# Reading a nanobody interface on a thrips protein

A proline in an exposed loop, ringed by acidic side chains, marks the site studied here. The target is an MD-2-related lipid-recognition domain-containing protein from thrips (Thripinae), and the binder is a nanobody. All structures and outcomes are computed, not measured.

Target sequence: MTAFRFHSIALCVVLACVTYRCSAENATAATPFLSCAEKKDPISVRVGGCTSLPCQLPKGQTASMEVDFEVDQDVEQLDAVVTAYALGVVIDYPLDQKNACFSLTNAECPLDKYEEVTYRLALPVAKTYPSISLAVEIALKDKNKRSMMCYKLNLEVVDAA

Starting nanobody: EVQLVESGGGLVQAGGSLRLFCAASGFTVSSYYMAWLRQAPGKRREWVALIKTDGTLRYADSVKDRFTISRDNAKNTVSLQMNSLKPEDTAIYFCARRSDGRYDLWGQGTQVTVSS

Here is the predicted structure of the unmutated complex.
């Protein structure tokens, strides 16, 4: 193999990256997340406006997110459980729609093993919330409280602009 | 023409029973997952019973042990036997075909009303 062929291949890759203007193609880019210990990770997490942790959540707005996961056994219903860790306390965060079956964008309950499913969650951020850093754990649980999927995010509640 | 037609809905007293029927035309019911769903006033449509191609039966917790889904391959029909009916079972009941994880064919629905 000649050095010129190798240099030409490397140059083409670099030029393709430079000319791509990647910002538009990454509008739906994944959000980094933290694993829950000994629980199944999602395939992808996408929090609106968040490409690095901590995600900034402006007061008075709704934080939206989508999560892709693979179903690992047949399940009749999944319930969403959000746990907030803030200021040394653990809070079960109330959801308007706890039944996750109503928040799937590409599937219907009951779910079959091996389905790849997208869950959509909207979390209102009240204007009265304190401006603090917190962590949240988001899980989808079956009727036996086993987590089908679990992930964590570091969040920062910020003042609206 | 591919279609589903439900029948058997009506008014029944709490504690009573009712049997719904779903006749399929244009396809074979045993080749698809078949389901019953219901929509109560002001509520979202929810599944209540499903039969897989291999005969496996699935039920929502709210109806388990009270409702029975069955399939008659000779008549190309799916049925829902509903026992021990409660007022909260009042809804429009739909028969649906499921393919690739989504319901892709629906009947017109049949009203079930359970009076107290």
């Amino acid at each position: 193999m000649t050095a010129f062929r190798f240099h030409s291949i490397a140059l083409c890759v670099v030029l393709a990256c430079v000319t791509y203007r990647c910002s538009a193609e990454n509008a739906t880019a994944a959000t980094p997340f933290l694993s829950c210990a000994e629980k199944k990770d999602p395939i992808s997490v996408r929090v609106g406006g968040c490409t690095s942790l901590p995600c900034q959540l402006p007061k008075g707005q709704t934080a939206s997110m989508e999560v892709d996961f693979e179903v690992d056994q047949d399940v009749e219903q999944l319930d969403a459980v959000v746990t907030a860790y803030a200021l040394g306390v653990v809070i079960d965060y109330p959801l308007d729609q706890k039944n996750a079956c109503f928040s799937l964008t590409n599937a219907e309950c009951p779910l079959d093993k091996y389905e790849e499913v997208t869950y959509r969650l909207a979390l209102p951020v009240a204007k009265t919330y304190p401006s603090i850093s917190l962590a949240v754990e988001i899980a989808l649980k079956d009727k036996n409280k086993r987590s089908m999927m679990c992930y964590k995010l570091n969040l920062e509640v910020v003042d609206a602009a | 023409e591919v279609q589903l037609v439900e029948s058997g809905g009506g008014l029944v007293q709490a504690g009573g029973s009712l049997r719904l029927f779903c006749a399929a035309s244009g396809f074979t019911v045993s080749s698809y997952y078949m389901a019953w769903l219901r929509q109560a006033p002001g509520k979202r449509r929810e599944w209540v019973a499903l039969i897989k191609t291999d005969g496996t039966l699935r039920y929502a917790d709210s109806v388990k042990d009270r409702f029975t889904i069955s399939r008659d391959n000779a008549k190309n029909t799916v049925s829902l036997q509903m026992n021990s009916l409660k007022p909260e079972d009042t809804a429009i009941y739909f028969c649906a075909r499921r393919s690739d994880g989504r319901y892709d064919l629906w009947g017109q629905g049949t009203q079930v009303t359970v009076s107290s």

Numbering runs sequentially along each chain, with no antibody scheme. The proline is the target's P110, and its acidic neighbours include D74, E76, E108, D112 and E115. Each mutant is compared with the parent, meaning the best design so far.

## 1. Y33F

The binder's Y33, in CDR1, hydrogen-bonds to the target's D112. Does phenylalanine here tend to improve or spoil predicted binding?

It tends to spoil it, and the mutant has no reliable pose. The substitution removes only the hydroxyl, which suggests that this group matters beside the aspartate.

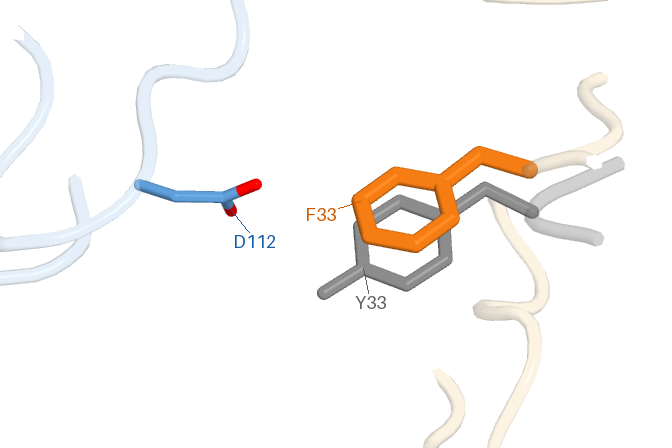
Y33F beside the target's D112, with the old side chain gray, the new one orange and target residues blue. Dashes in these pictures mark polar contacts in a single prediction; the text follows the consensus of the predictions, so the two can differ.

## 2. R58Y

In CDR2, R58 forms salt bridges with the target's D74, E76 and D112, hydrogen-bonds to the V75 backbone, and rests against D74 and P110. Is tyrosine a predicted upgrade or downgrade?

A large downgrade, with no dependable pose. A neutral ring probably cannot replace a charged, forked tip among these carboxylates.

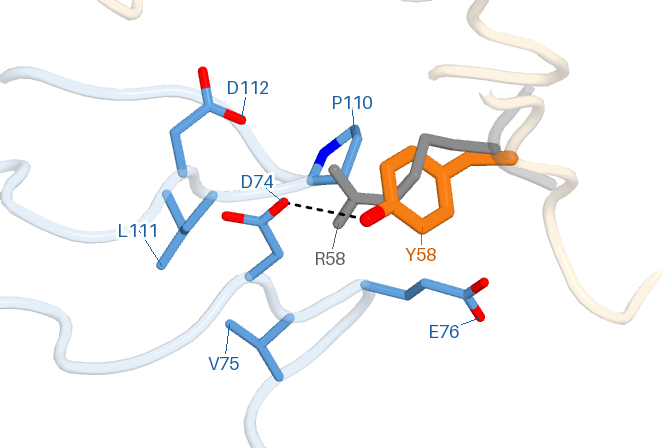
R58Y with the target's D74, V75, E76, P110, L111 and D112.

## 3. G101R

G101, in CDR3, makes a backbone-to-backbone hydrogen bond with the target's E108. Would swapping the parent for the G101R mutant improve modelled binding?

Yes, and this mutant becomes the parent. The backbone bond survives, and the new side chain lies against the target's E115. Added contact and a positive charge near acidic residues plausibly both help.

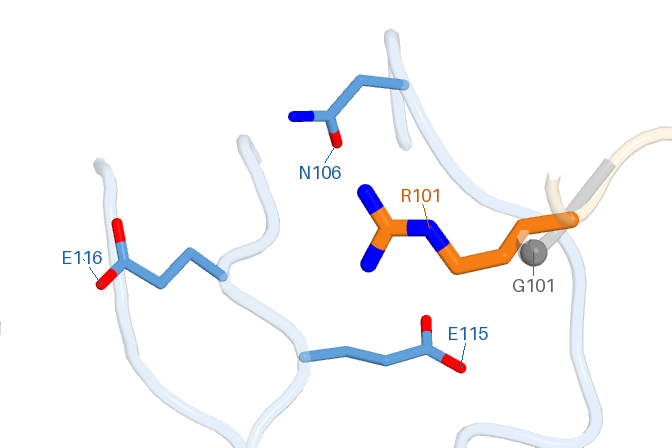
G101R with the target's N106, E115 and E116.

## 4. R98Q

In the new parent, R98 of CDR3 hydrogen-bonds to the target's P110 backbone. Suppose glutamine takes its place: is that an expected upgrade?

No, a downgrade. The nanobody adopts a different pose, with Q98 touching and hydrogen-bonding to the target's N106. A shorter, neutral side chain may be unable to hold the original arrangement.

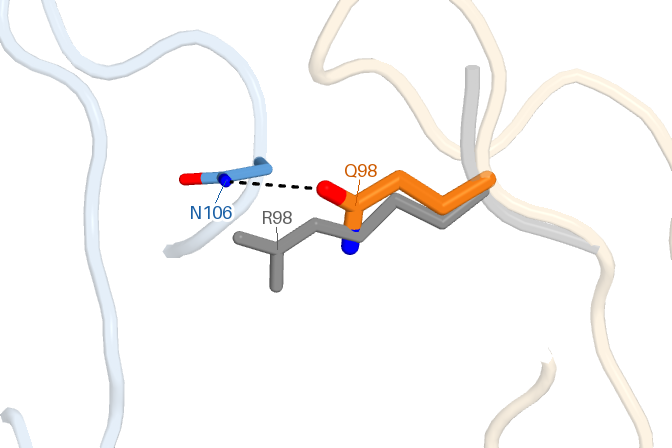
R98Q with the target's N106, the old binder laid onto the new pose.

## 5. R101Y

The binder's R101 lies against the target's E115 and pairs backbones with E108. What does tyrosine here do to predicted binding?

Binding becomes much weaker. Y101 keeps both contacts and also touches the target's A107, so the contacts alone do not explain the drop. The lost positive charge is one possible cause.

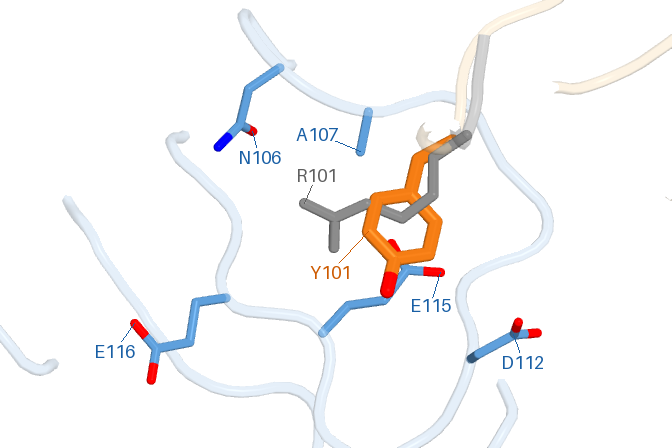
R101Y with the target's N106, A107, D112, E115 and E116.

## 6. D100R

D100, in CDR3, has no lasting contact with the target. Does arginine tend to help or harm computed binding?

It seems to do neither, and the parent stays. R100 makes no lasting contact either. Positive charge apparently earns little where it does not reach the target.

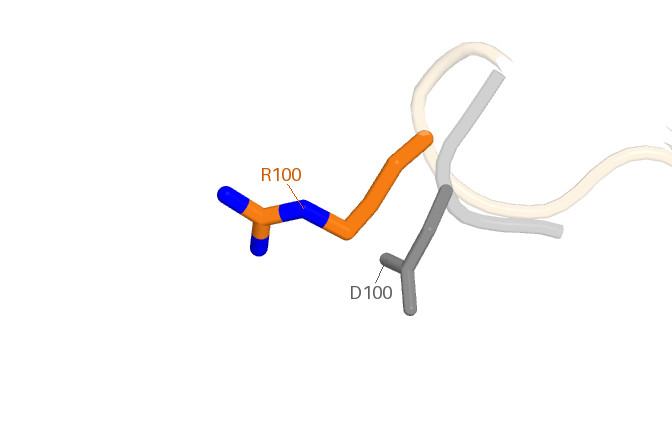
D100R, with no target residue close enough to draw.

## 7. R58K

The binder's R58 engages the target's D74, V75, E76, P110 and D112. For predicted binding, is lysine a step up or down?

A long step down, and no convincing pose emerges. Charge alone is evidently not enough. Arginine's broad guanidinium group can donate hydrogen bonds to several separated partners, which lysine's compact tip probably cannot span.

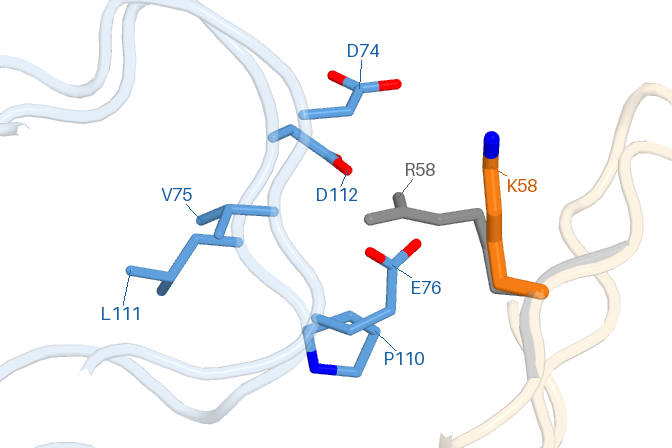
R58K laid onto the parent's pose, with the target's D74, V75, E76, P110, L111 and D112.

## 8. L50I

L50, in CDR2, sits against the target's P110. Would the isoleucine mutant improve on the parent's modelled binding?

No, it is a setback. I50 still touches P110, and the binder's R101 gains a hydrogen bond to the target's N106 backbone, but R58 loses its salt bridges with D74 and E76. Branching closer to the backbone may disturb the fit around that arginine.

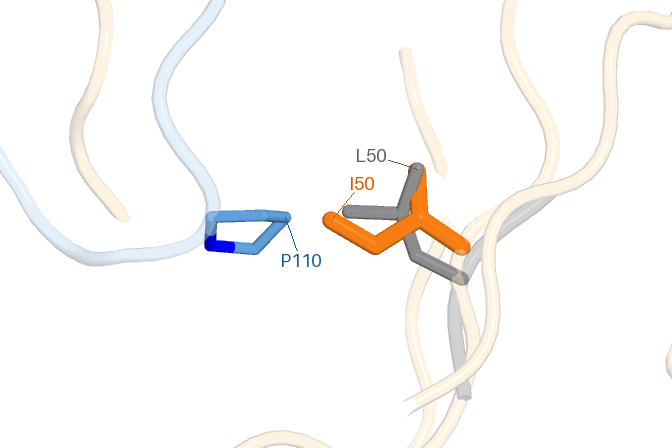
L50I with the target's P110.

## 9. Y103R

Y103, in CDR3, leans on the target's E108 and hydrogen-bonds to the C109 backbone. Suppose arginine goes in: is binding expected to benefit?

No, it suffers badly, and the pose becomes uncertain. Despite the nearby glutamate, this spot seems to need tyrosine's ring and hydroxyl more than a positive charge.

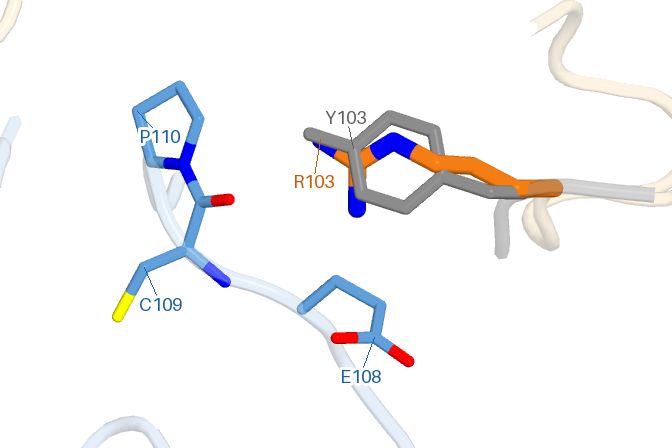
Y103R laid onto the parent's pose, with the target's E108, C109 and P110.

## 10. Y33V

In the current parent, the binder's Y33 only grazes the target's D112. What consequence does valine have for predicted binding?

Binding weakens, and V33 makes no sustained contact. The backbones of the binder's D61 and Y103 gain hydrogen bonds to the target's E76 and E108, respectively. However, the binder's W47 leaves C109, and R58 loses its salt bridges with D74 and E76. Since phenylalanine also falls short, the whole tyrosine may help position its neighbours.

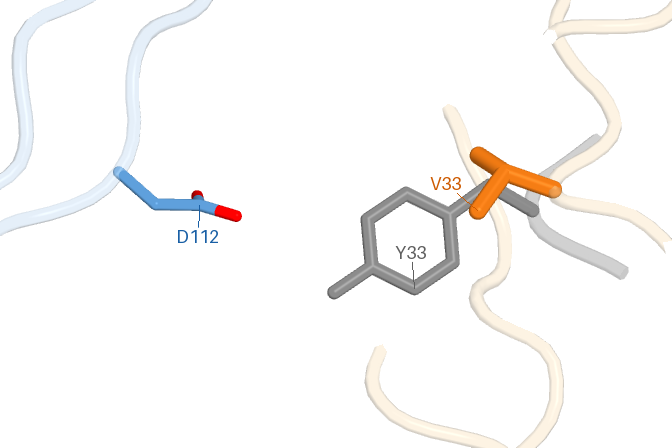
Y33V with the target's D112.

## 11. R101T

R101 meets the target's E115 through its side chain and E108 through its backbone. Does threonine tend to improve or spoil computed binding?

It tends to spoil it. T101 retains both contacts, touches the target's A107 and hydrogen-bonds to the N106 backbone. As with tyrosine, extra contacts bring no gain. Arginine outperforms every neutral residue tried here, which points to its charge.

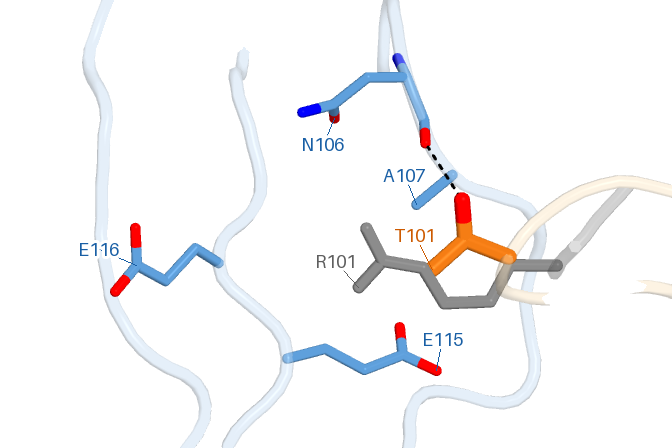
R101T with the target's N106, A107, E115 and E116.

## 12. R102E

R102, in CDR3, hydrogen-bonds to the target's T105 backbone and rests on N106. Is glutamate a predicted upgrade or downgrade?

A severe downgrade, without a trustworthy pose. Glutamate cannot donate that hydrogen bond, and the acidic surface probably repels it.

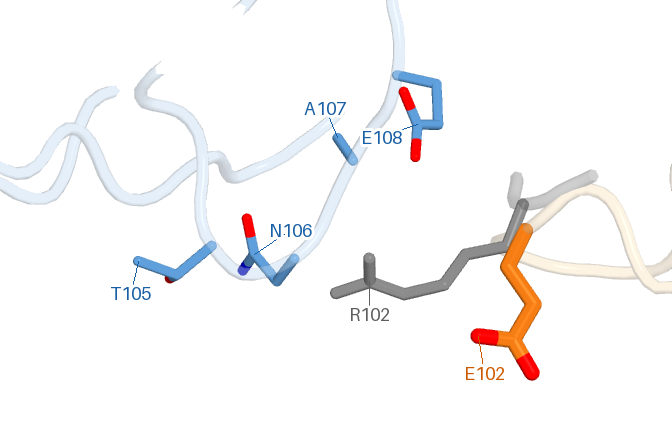
R102E laid onto the parent's pose, with the target's T105, N106, A107 and E108.

## 13. R58E

The binder's R58 bridges the target's D74, E76 and D112 while touching V75 and P110. Would the glutamate mutant improve modelled binding?

No, it is a setback. The nanobody docks differently, with E58 against the target's Y114. Repulsion from the acidic cluster probably drives the move. The drop is smaller than with lysine or tyrosine, perhaps because another pose is available.

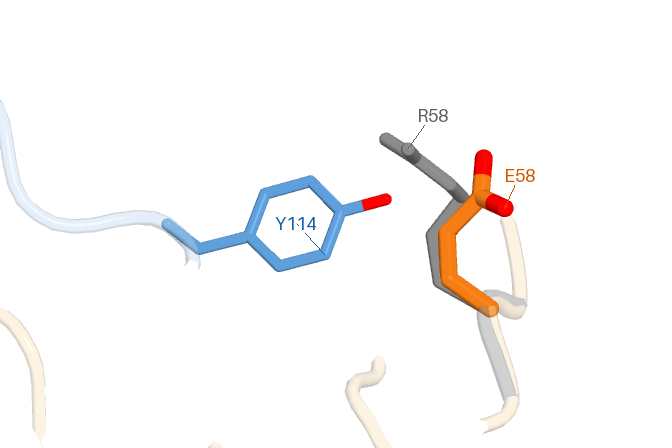
R58E with the target's Y114, the old binder laid onto the new pose.

## 14. R98K

The binder's R98 donates a hydrogen bond to the target's P110 backbone. Suppose lysine replaces it: is that an expected upgrade?

Yes, and the mutant becomes the parent. K98 hydrogen-bonds to the backbones of both P110 and E108, and the binder's Y103 gains a bond from its own backbone to E108. Unlike glutamine, lysine keeps the charge and most of the reach, and its compact tip may fit between backbone carbonyls better than arginine's.

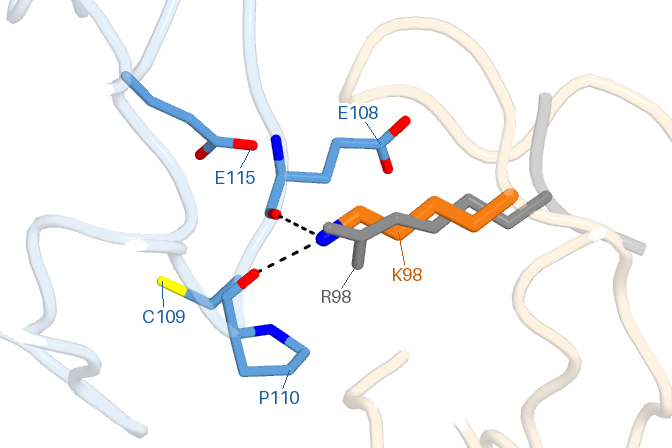
R98K with the target's E108, C109, P110 and E115.

## 15. Y59K

Y59, in CDR2, just brushes the target's E76. What effect does lysine have on predicted binding?

Essentially none, so the parent stays. K59 also just brushes E76, probably too lightly for its charge to matter.

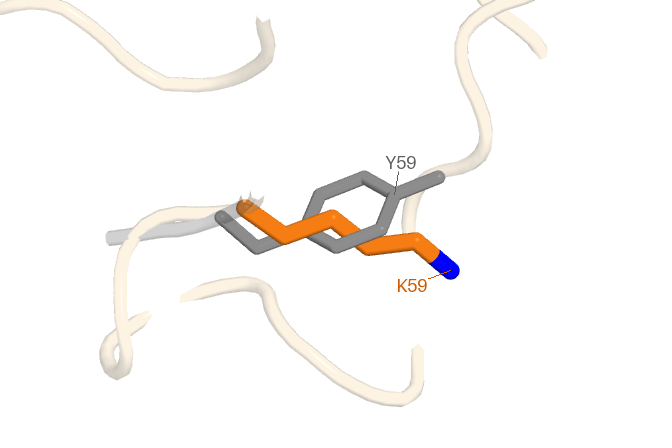
Y59K, with no target residue close enough to draw.

## What this target wants

The best design carries G101R and R98K. It is predicted to bind far better than the starting nanobody, with moderate confidence in the modelled interface.

Final nanobody: EVQLVESGGGLVQAGGSLRLFCAASGFTVSSYYMAWLRQAPGKRREWVALIKTDGTLRYADSVKDRFTISRDNAKNTVSLQMNSLKPEDTAIYFCARKSDRRYDLWGQGTQVTVSS

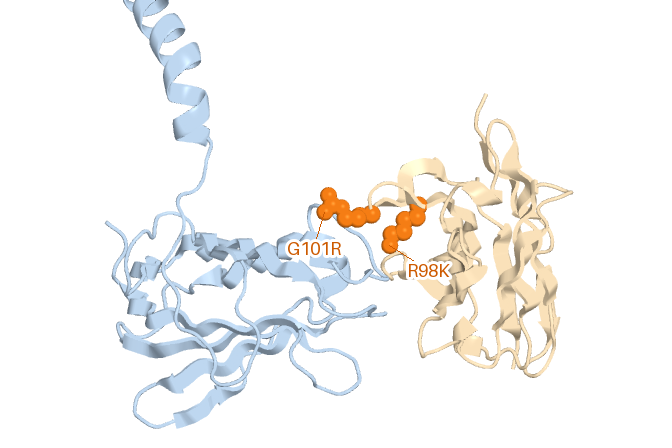
The final complex, with the target pale blue, the binder pale orange and the side chains that differ from the start as orange spheres.

The predictions favor positive side chains whose shapes match their partners. Binder position 58 calls for arginine among the target's D74, E76 and D112. Position 98 prefers lysine against the E108 and P110 backbones, while arginine suits 101 beside E115 and 102 beside T105 and N106.

They also favor keeping tyrosine at 33 near D112, tyrosine at 103 against E108 and C109, and leucine at 50 on P110. The binder's W47 against P110 and K52 beside D74 and D112 also contribute contacts, though neither is varied here.

The changes to avoid are acidic residues at 58 or 102, neutral ones at 98 or 101, and substitutions that pull R58 from its salt bridges. Positive charge at the peripheral positions 59 and 100 brings no predicted benefit.